The target is a DUF1579 domain-containing protein from Actinomycetes.

Target sequence: MTHAHDFDFWLGEWDVFGPKGRQVGTSSITSMFAGQSGGMLHEHWHGAGGVEGRSINGYDEERGCWHQTWMDGTGGVLLLDGGLRDGAMVLEAPGQRITWTQLDDDPDGAEVRQVWESSEDGGATWTVAFDGRYRRR

Starting minibinder: PLSKRARDMLDAIIYEFNMLLIARAAKLAASSGPSGPARRRFRRRRRRLLRDLRAALRRALRRAEREDEEERRQ

Here is the predicted structure of the unmutated complex.
Amino acid sequence: MTHAHDFDFWLGEWDVFGPKGRQVGTSSITSMFAGQSGGMLHEHWHGAGGVEGRSINGYDEERGCWHQTWMDGTGGVLLLDGGLRDGAMVLEAPGQRITWTQLDDDPDGAEVRQVWESSEDGGATWTVAFDGRYRRR
Amino acid sequence: PLSKRARDMLDAIIYEFNMLLIARAAKLAASSGPSGPARRRFRRRRRRLLRDLRAALRRALRRAEREDEEERRQ
Repeated sequence: MTHAHDFDFWLGEWDVFGPKGRQVGTSSITSMFAGQSGGMLHEHWHGAGGVEGRSINGYDEERGCWHQTWMDGTGGVLLLDGGLRDGAMVLEAPGQRITWTQLDDDPDGAEVRQVWESSEDGGATWTVAFDGRYRRR
Repeated sequence: PLSKRARDMLDAIIYEFNMLLIARAAKLAASSGPSGPARRRFRRRRRRLLRDLRAALRRALRRAEREDEEERRQ
């Protein structure tokens, strides 16, 4: 069984809203190597304050997990690993956890929720750093 | 007084930078024992983020002011 397409629900052009309904950015998620079997995804994020970021994402067959490398224009770098857990994509790094959830009863894939959590105490408690609603353009 | 559109834009900008600050603090805490150099690099990065936040807010306010001026001319 291949996991290379487990993150395909994130493909698309998105307007992204925070928990109070304000637009906080836009994101473009595209297939990096069309016609090849790897299922690799590119993310281009553009925030309301002008901060940009990009990630590349793929299933690493040898390690048996999904990987994301994120880099942003402020010099931020994150390397995350994970996979599907209970129907959500969960990617983690030390003190970081990002969860992508599809909505129930959403056959068109119109919305994805992304929650980024961080911990300063080894995972004993978590703070929500970002809670975004991706709405397909 | 600021319009709703301007307030929403400022709130979105603050939300973005707060996310970055939270994530950077957690990354420092997760590194092997906070060293003097690591703490200094974090503080420098935090100062830069706060400077960038102030610049983004100023740009948004200037845009709102220009839009108000254009409306008055029409």

Every structure and every effect on binding described here is computed, not measured.

## Design 1: position 26

Q: The binder's Ala26, on helix 1, rests against the target's Ser118. What happens with tyrosine in place of Ala26?

A: The modelled interaction gets much weaker, and the starting design remains the current lead. No reliable bound structure emerges, so crowding by the large ring is only a plausible explanation.

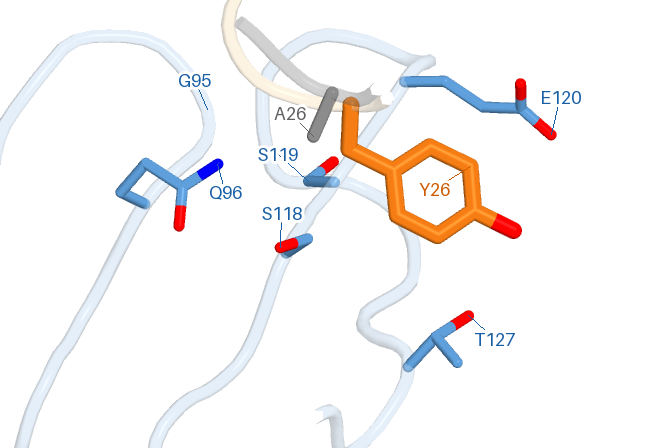
Tyrosine (orange) in place of Ala26 (gray), with target residues in blue, including Ser118 and Glu120. The close-ups each come from a single predicted structure, whose polar contacts are dashed; the description keeps to bonds found in a majority of the models.

## Design 2: position 12

Q: On helix 1, the binder's Ala12 touches Val24 in a target strand. How does leucine in place of Ala12 fare?

A: It is predicted to weaken binding greatly. The binder cannot be placed with confidence; leucine may be too large here, despite matching valine's hydrophobic character.

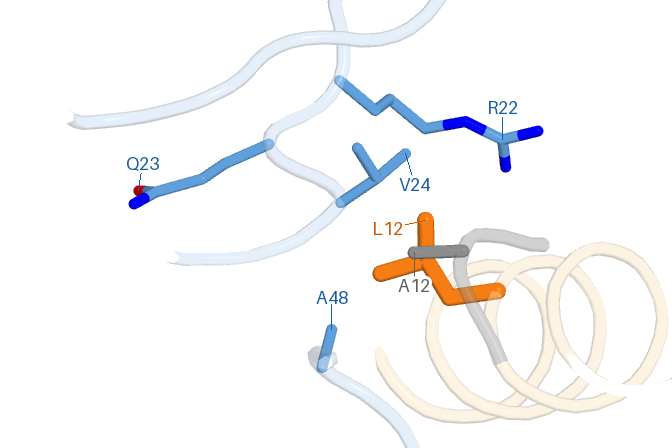
Leucine in place of Ala12, near the target's Val24 and Ala48.

## Design 3: position 26

Q: What about histidine in place of Ala26, the binder's contact with target Ser118?

A: Predicted binding weakens. Histidine hydrogen-bonds to target Ser118 and also touches target Ser119, Glu120 and Thr127. These gains apparently fail to repay the cost of accommodating a ring.

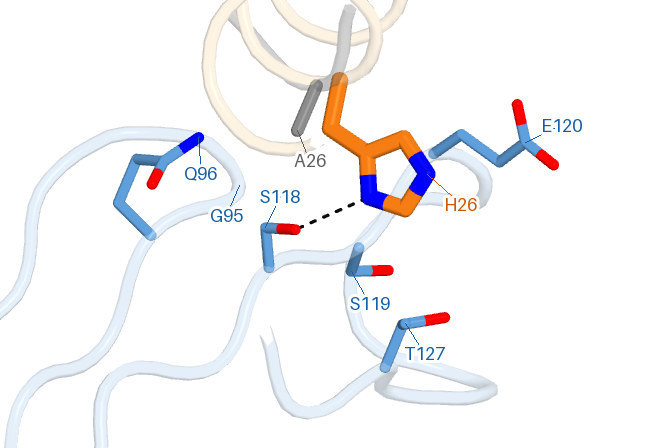
Histidine in place of Ala26, with the target's Ser118, Ser119, Glu120 and Thr127.

## Design 4: position 22

Q: The binder's Ile22, on helix 1, lies against target strand residues Thr127 and Ala129. What does lysine in place of Ile22 do?

A: The modelled interaction gets stronger, making this the current lead. Lysine gives up target Thr127, keeps Ala129 and hydrogen-bonds to the backbone of Val128 between them. Its hydrocarbon stem probably preserves some packing while its amine satisfies a carbonyl.

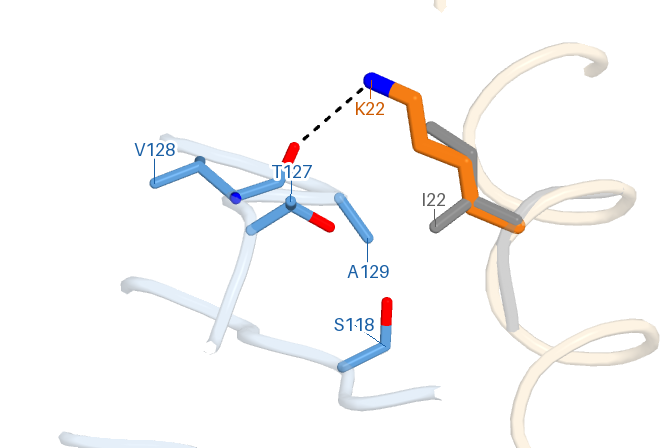
Lysine in place of Ile22, beside the target's Thr127, Val128 and Ala129.

## Design 5: position 15

Q: Binder Tyr15, on helix 1, nestles among the target's Pro19, Val24 and Phe130 and hydrogen-bonds to its Asp131 backbone. What follows from tryptophan in place of Tyr15?

A: Predicted binding falls sharply. Tryptophan keeps the packing partners and adds target Gly18, but loses the hydrogen bond. Binder Met19, Lys22 and Ala26 also lose contacts, suggesting that the larger ring shifts the helix.

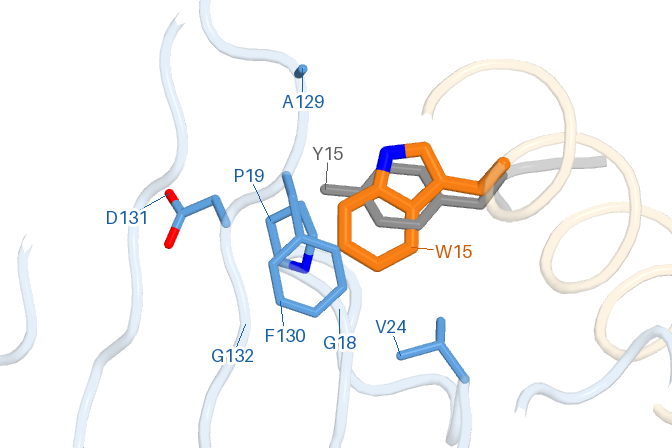
Tryptophan in place of Tyr15, among the target's Pro19, Val24, Phe130 and Asp131.

## Design 6: position 12

Q: Binder Ala12 contacts only target Val24. How does glutamine in place of Ala12 compare?

A: The modelled interaction gets weaker. Glutamine additionally reaches target Arg22 and Ala48, but binder Asp8, Ile13 and Tyr15 each lose some packing. The longer side chain seems to displace its neighbours, outweighing a new salt bridge from binder Arg46 to target Glu120.

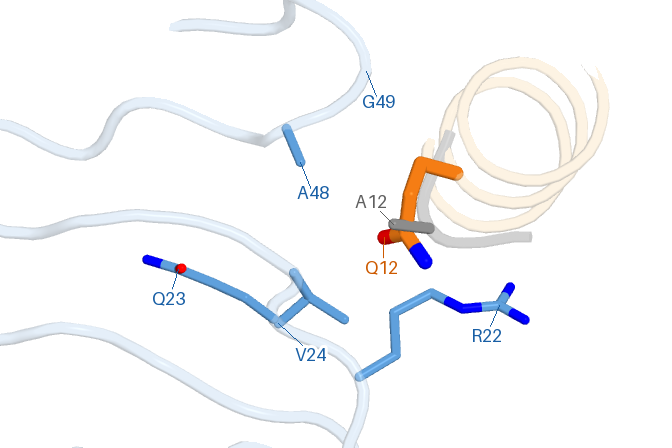
Glutamine in place of Ala12, with the target's Arg22, Val24 and Ala48.

## Design 7: position 24

Q: From helix 1, binder Arg24 forms a salt bridge with target Asp72 and a hydrogen bond with target Thr74. What is the effect of threonine in place of Arg24?

A: Predicted binding is essentially unchanged, and the edit is not kept. Threonine makes no lasting target contact, while binder Arg45 picks up a hydrogen bond to target Thr74. That may compensate, or the original contacts may contribute little.

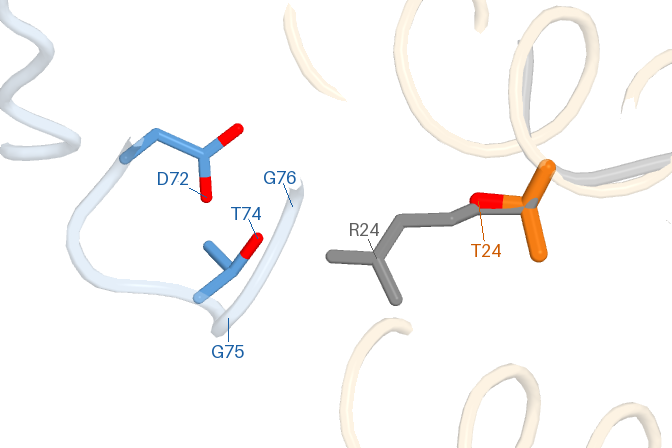
Threonine in place of Arg24, with the target's Asp72 and Thr74.

## Design 8: position 12

Q: What happens with tyrosine in place of Ala12, where the binder's methyl group meets target Val24?

A: The modelled interaction becomes far weaker. There is no dependable complex to inspect, but the result resembles leucine's and suggests limited room.

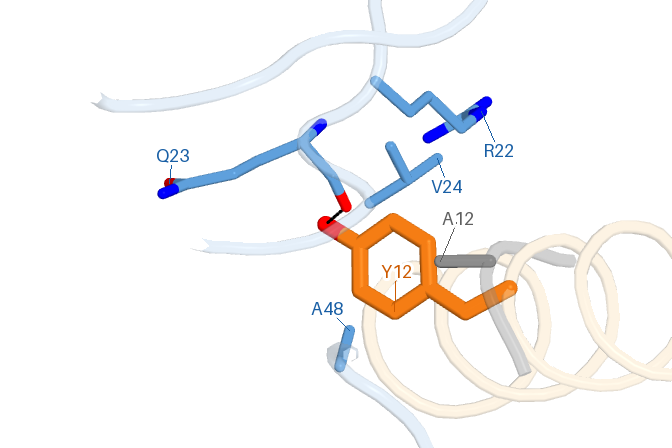
Tyrosine in place of Ala12, near the target's Arg22, Val24 and Ala48.

## Design 9: position 15

Q: Binder Tyr15 combines packing against the target's Pro19, Val24 and Phe130 with a hydrogen bond to its Asp131 backbone. How does phenylalanine in place of Tyr15 fare?

A: It is predicted to weaken binding severely. The ring still meets target Val24 and Phe130, but loses target Pro19 and the hydrogen bond, and binder Ala26 leaves target Ser118. Tryptophan loses the same bond, so tyrosine's hydroxyl probably helps anchor the helix.

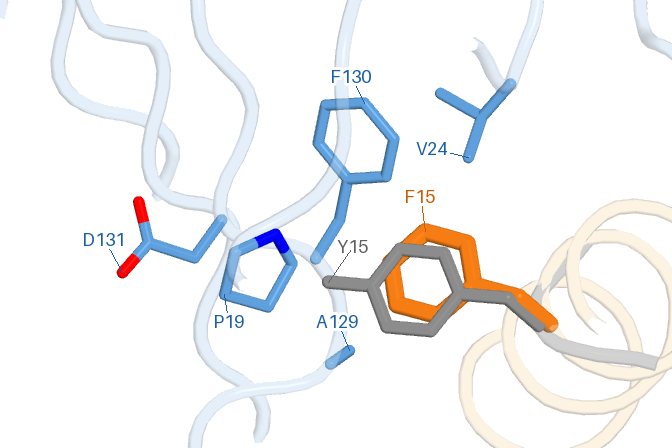
Phenylalanine in place of Tyr15, with the target's Val24, Phe130 and Asp131.

## Design 10: position 26

Q: In the current lead, Ala26 still sits against target Ser118. What does leucine in place of Ala26 do?

A: Modelled binding gets much weaker. Leucine touches target Ser118 and Glu120, but binder Ala29 loses the latter, and binder Glu16 loses packing with target Gly49 and a backbone hydrogen bond to target Val51. The added bulk may lever the helix out of position.

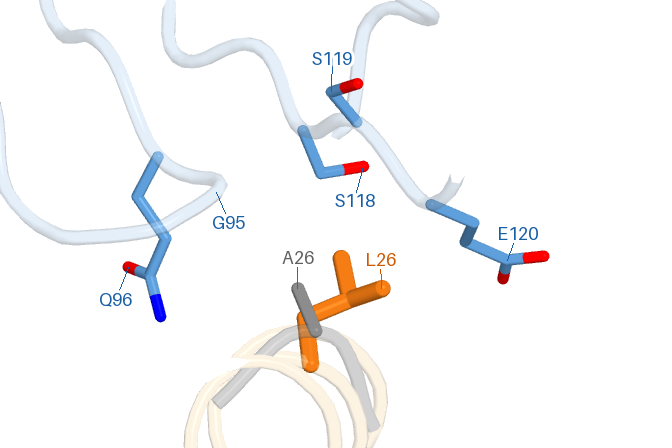
Leucine in place of Ala26, beside the target's Ser118 and Glu120.

## Design 11: position 45

Q: On helix 2, binder Arg45 hydrogen-bonds to the backbone of target Gly75. What comes of tryptophan in place of Arg45?

A: The edit is predicted to strengthen binding and joins Lys22 in the current lead. Tryptophan lies against the target's loop residue Thr74 and hydrogen-bonds to its backbone. This combination seems to outweigh the contacts lost between binder Leu49 and target Thr74, and between binder Glu16 and the target's Gly49 and Val51 backbone.

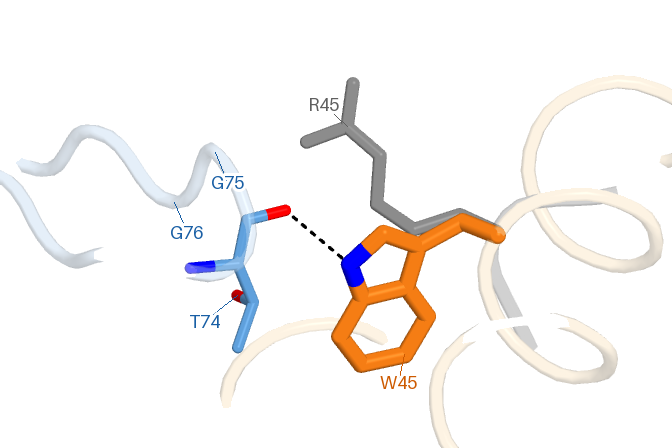
Tryptophan in place of Arg45, near the target's Thr74 and Gly75.

## Design 12: position 16

Q: Binder Glu16, on helix 1, touches the target's Gly47 and Val51 and hydrogen-bonds to its backbone at Ala48 and Gly49. What about asparagine in place of Glu16?

A: The modelled interaction gets stronger, and this becomes the current lead. Asparagine keeps the packing but bonds instead to the target's Val24 backbone and the target's own Trp45, while binder Leu20 gains contact with target Asp72. A short, neutral amide both donates and accepts hydrogen bonds, and is probably easier to bury than a charge.

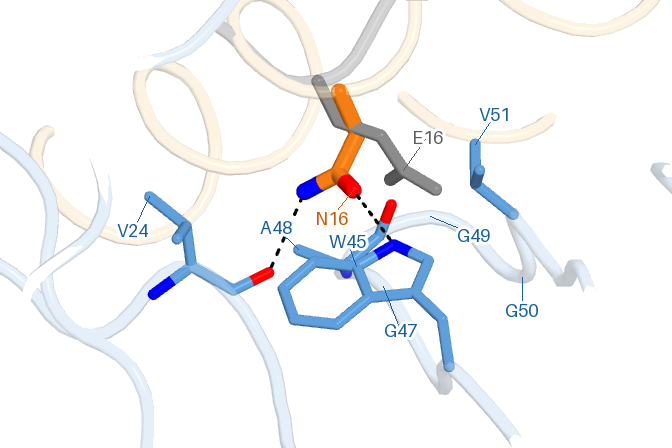
Asparagine in place of Glu16, among the target's Val24, Trp45, Gly47 and Val51.

## Design 13: position 26

Q: Target Ser118 remains the sole partner of binder Ala26. How does arginine in place of Ala26 compare?

A: Binding is predicted to weaken. Arginine hydrogen-bonds to target Ser118 and forms a salt bridge with target Glu120. As with histidine, polar contacts may soften the penalty for size without cancelling it.

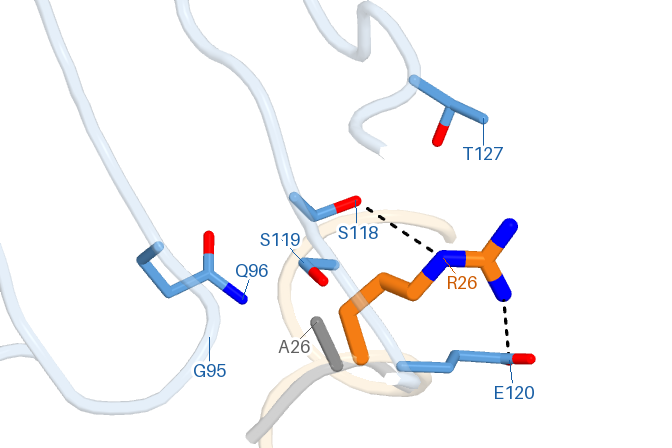
Arginine in place of Ala26, with the target's Ser118 and Glu120.

## Design 14: position 12

Q: What follows from valine in place of Ala12, at the binder's contact with target Val24?

A: Predicted binding holds about level, so alanine stays. Valine touches target Arg22, Val24 and Ala48, while binder Lys4 comes near the like-charged target Arg22. A compact side chain apparently fits where longer ones do not, though repulsion may offset any gain.

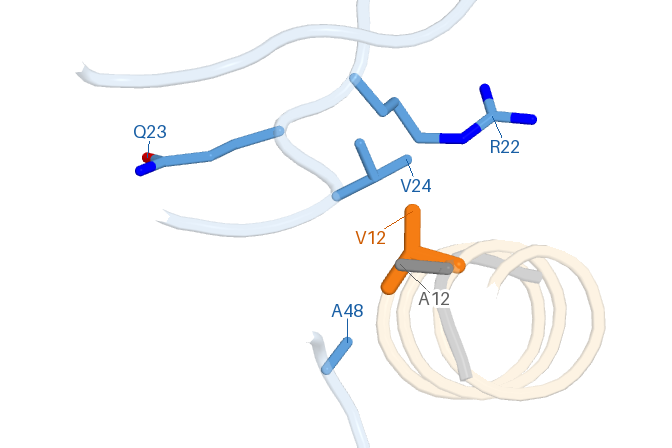
Valine in place of Ala12, beside the target's Arg22, Val24 and Ala48.

## Design 15: position 23

Q: Binder Ala23, on helix 1, touches target Trp116 and uses its backbone to hydrogen-bond to target Gln96. What does phenylalanine in place of Ala23 do?

A: The modelled interaction is about as strong as before, and the current lead stands. Phenylalanine keeps both contacts and adds target Leu78 and Gly76, which binder Arg24 now also touches. Binder Ala26 loses target Ser118, however, so gains and losses may cancel.

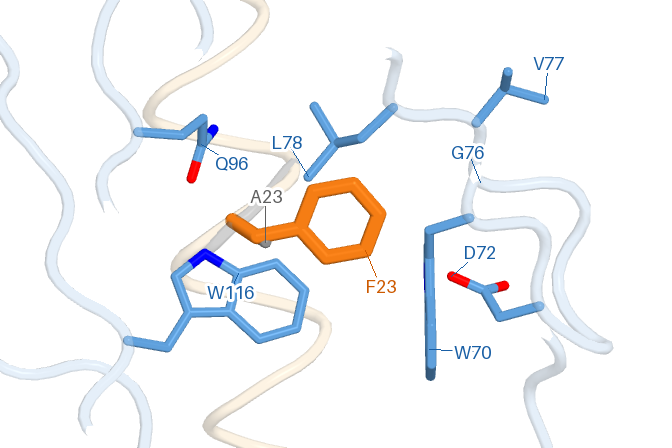
Phenylalanine in place of Ala23, with the target's Gly76, Leu78, Gln96 and Trp116.

## Design 16: position 20

Q: Binder Leu20, on helix 1, leans on target Val51 and Asp72. What happens with alanine in place of Leu20?

A: The modelled interaction gets weaker, so leucine stays. Alanine only grazes target Thr74; binder Leu49 regains contact with that threonine, while binder Trp45 loses a hydrogen bond to it. The smaller side chain likely leaves a gap.

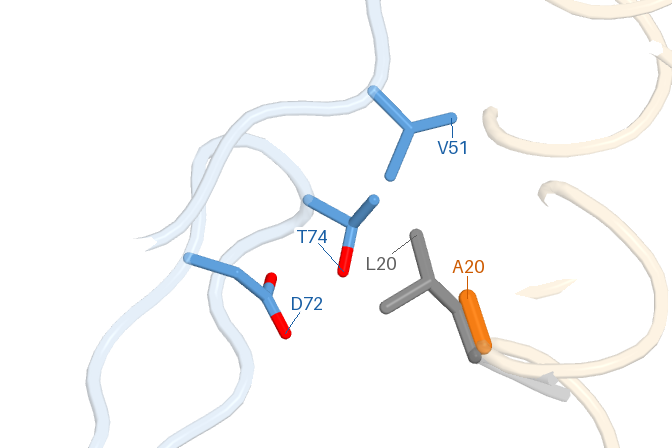
Alanine in place of Leu20, near the target's Val51, Asp72 and Thr74.

## What the predictions favor

The best design carries lysine in place of Ile22, tryptophan in place of Arg45 and asparagine in place of Glu16. It is predicted to bind far more strongly than the starting design, through a confidently modelled interface.

Final sequence: PLSKRARDMLDAIIYNFNMLLKARAAKLAASSGPSGPARRRFRRWRRRLLRDLRAALRRALRRAEREDEEERRQ

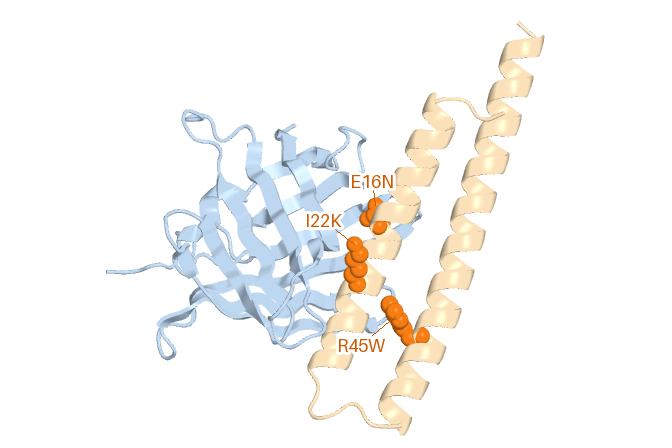
The final complex, with the target pale blue, the binder pale orange and the side chains that differ from the start as orange spheres.

Helix 1 carries most of the interface. Along it, the predictions favor tyrosine at 15, asparagine at 16 and lysine at 22, each pairing close packing with a hydrogen bond to the target's backbone. Tryptophan at 45 does the same from helix 2. Position 20 prefers leucine's hydrophobic bulk to alanine. Binder Asp8 and Asp11 form salt bridges with target Arg22, and binder Met19 covers target Trp116 and Phe130, though no edit tests these positions.

The predictions also favor small side chains at two binder sites: alanine or valine at 12, and alanine at 26. Position 23 tolerates phenylalanine and position 24 threonine, without clear gain. The edits to avoid, on these predictions, are swapping Tyr15 for another aromatic residue, trimming Leu20 to alanine, and putting long or bulky side chains at 12 or 26, even when they add contacts.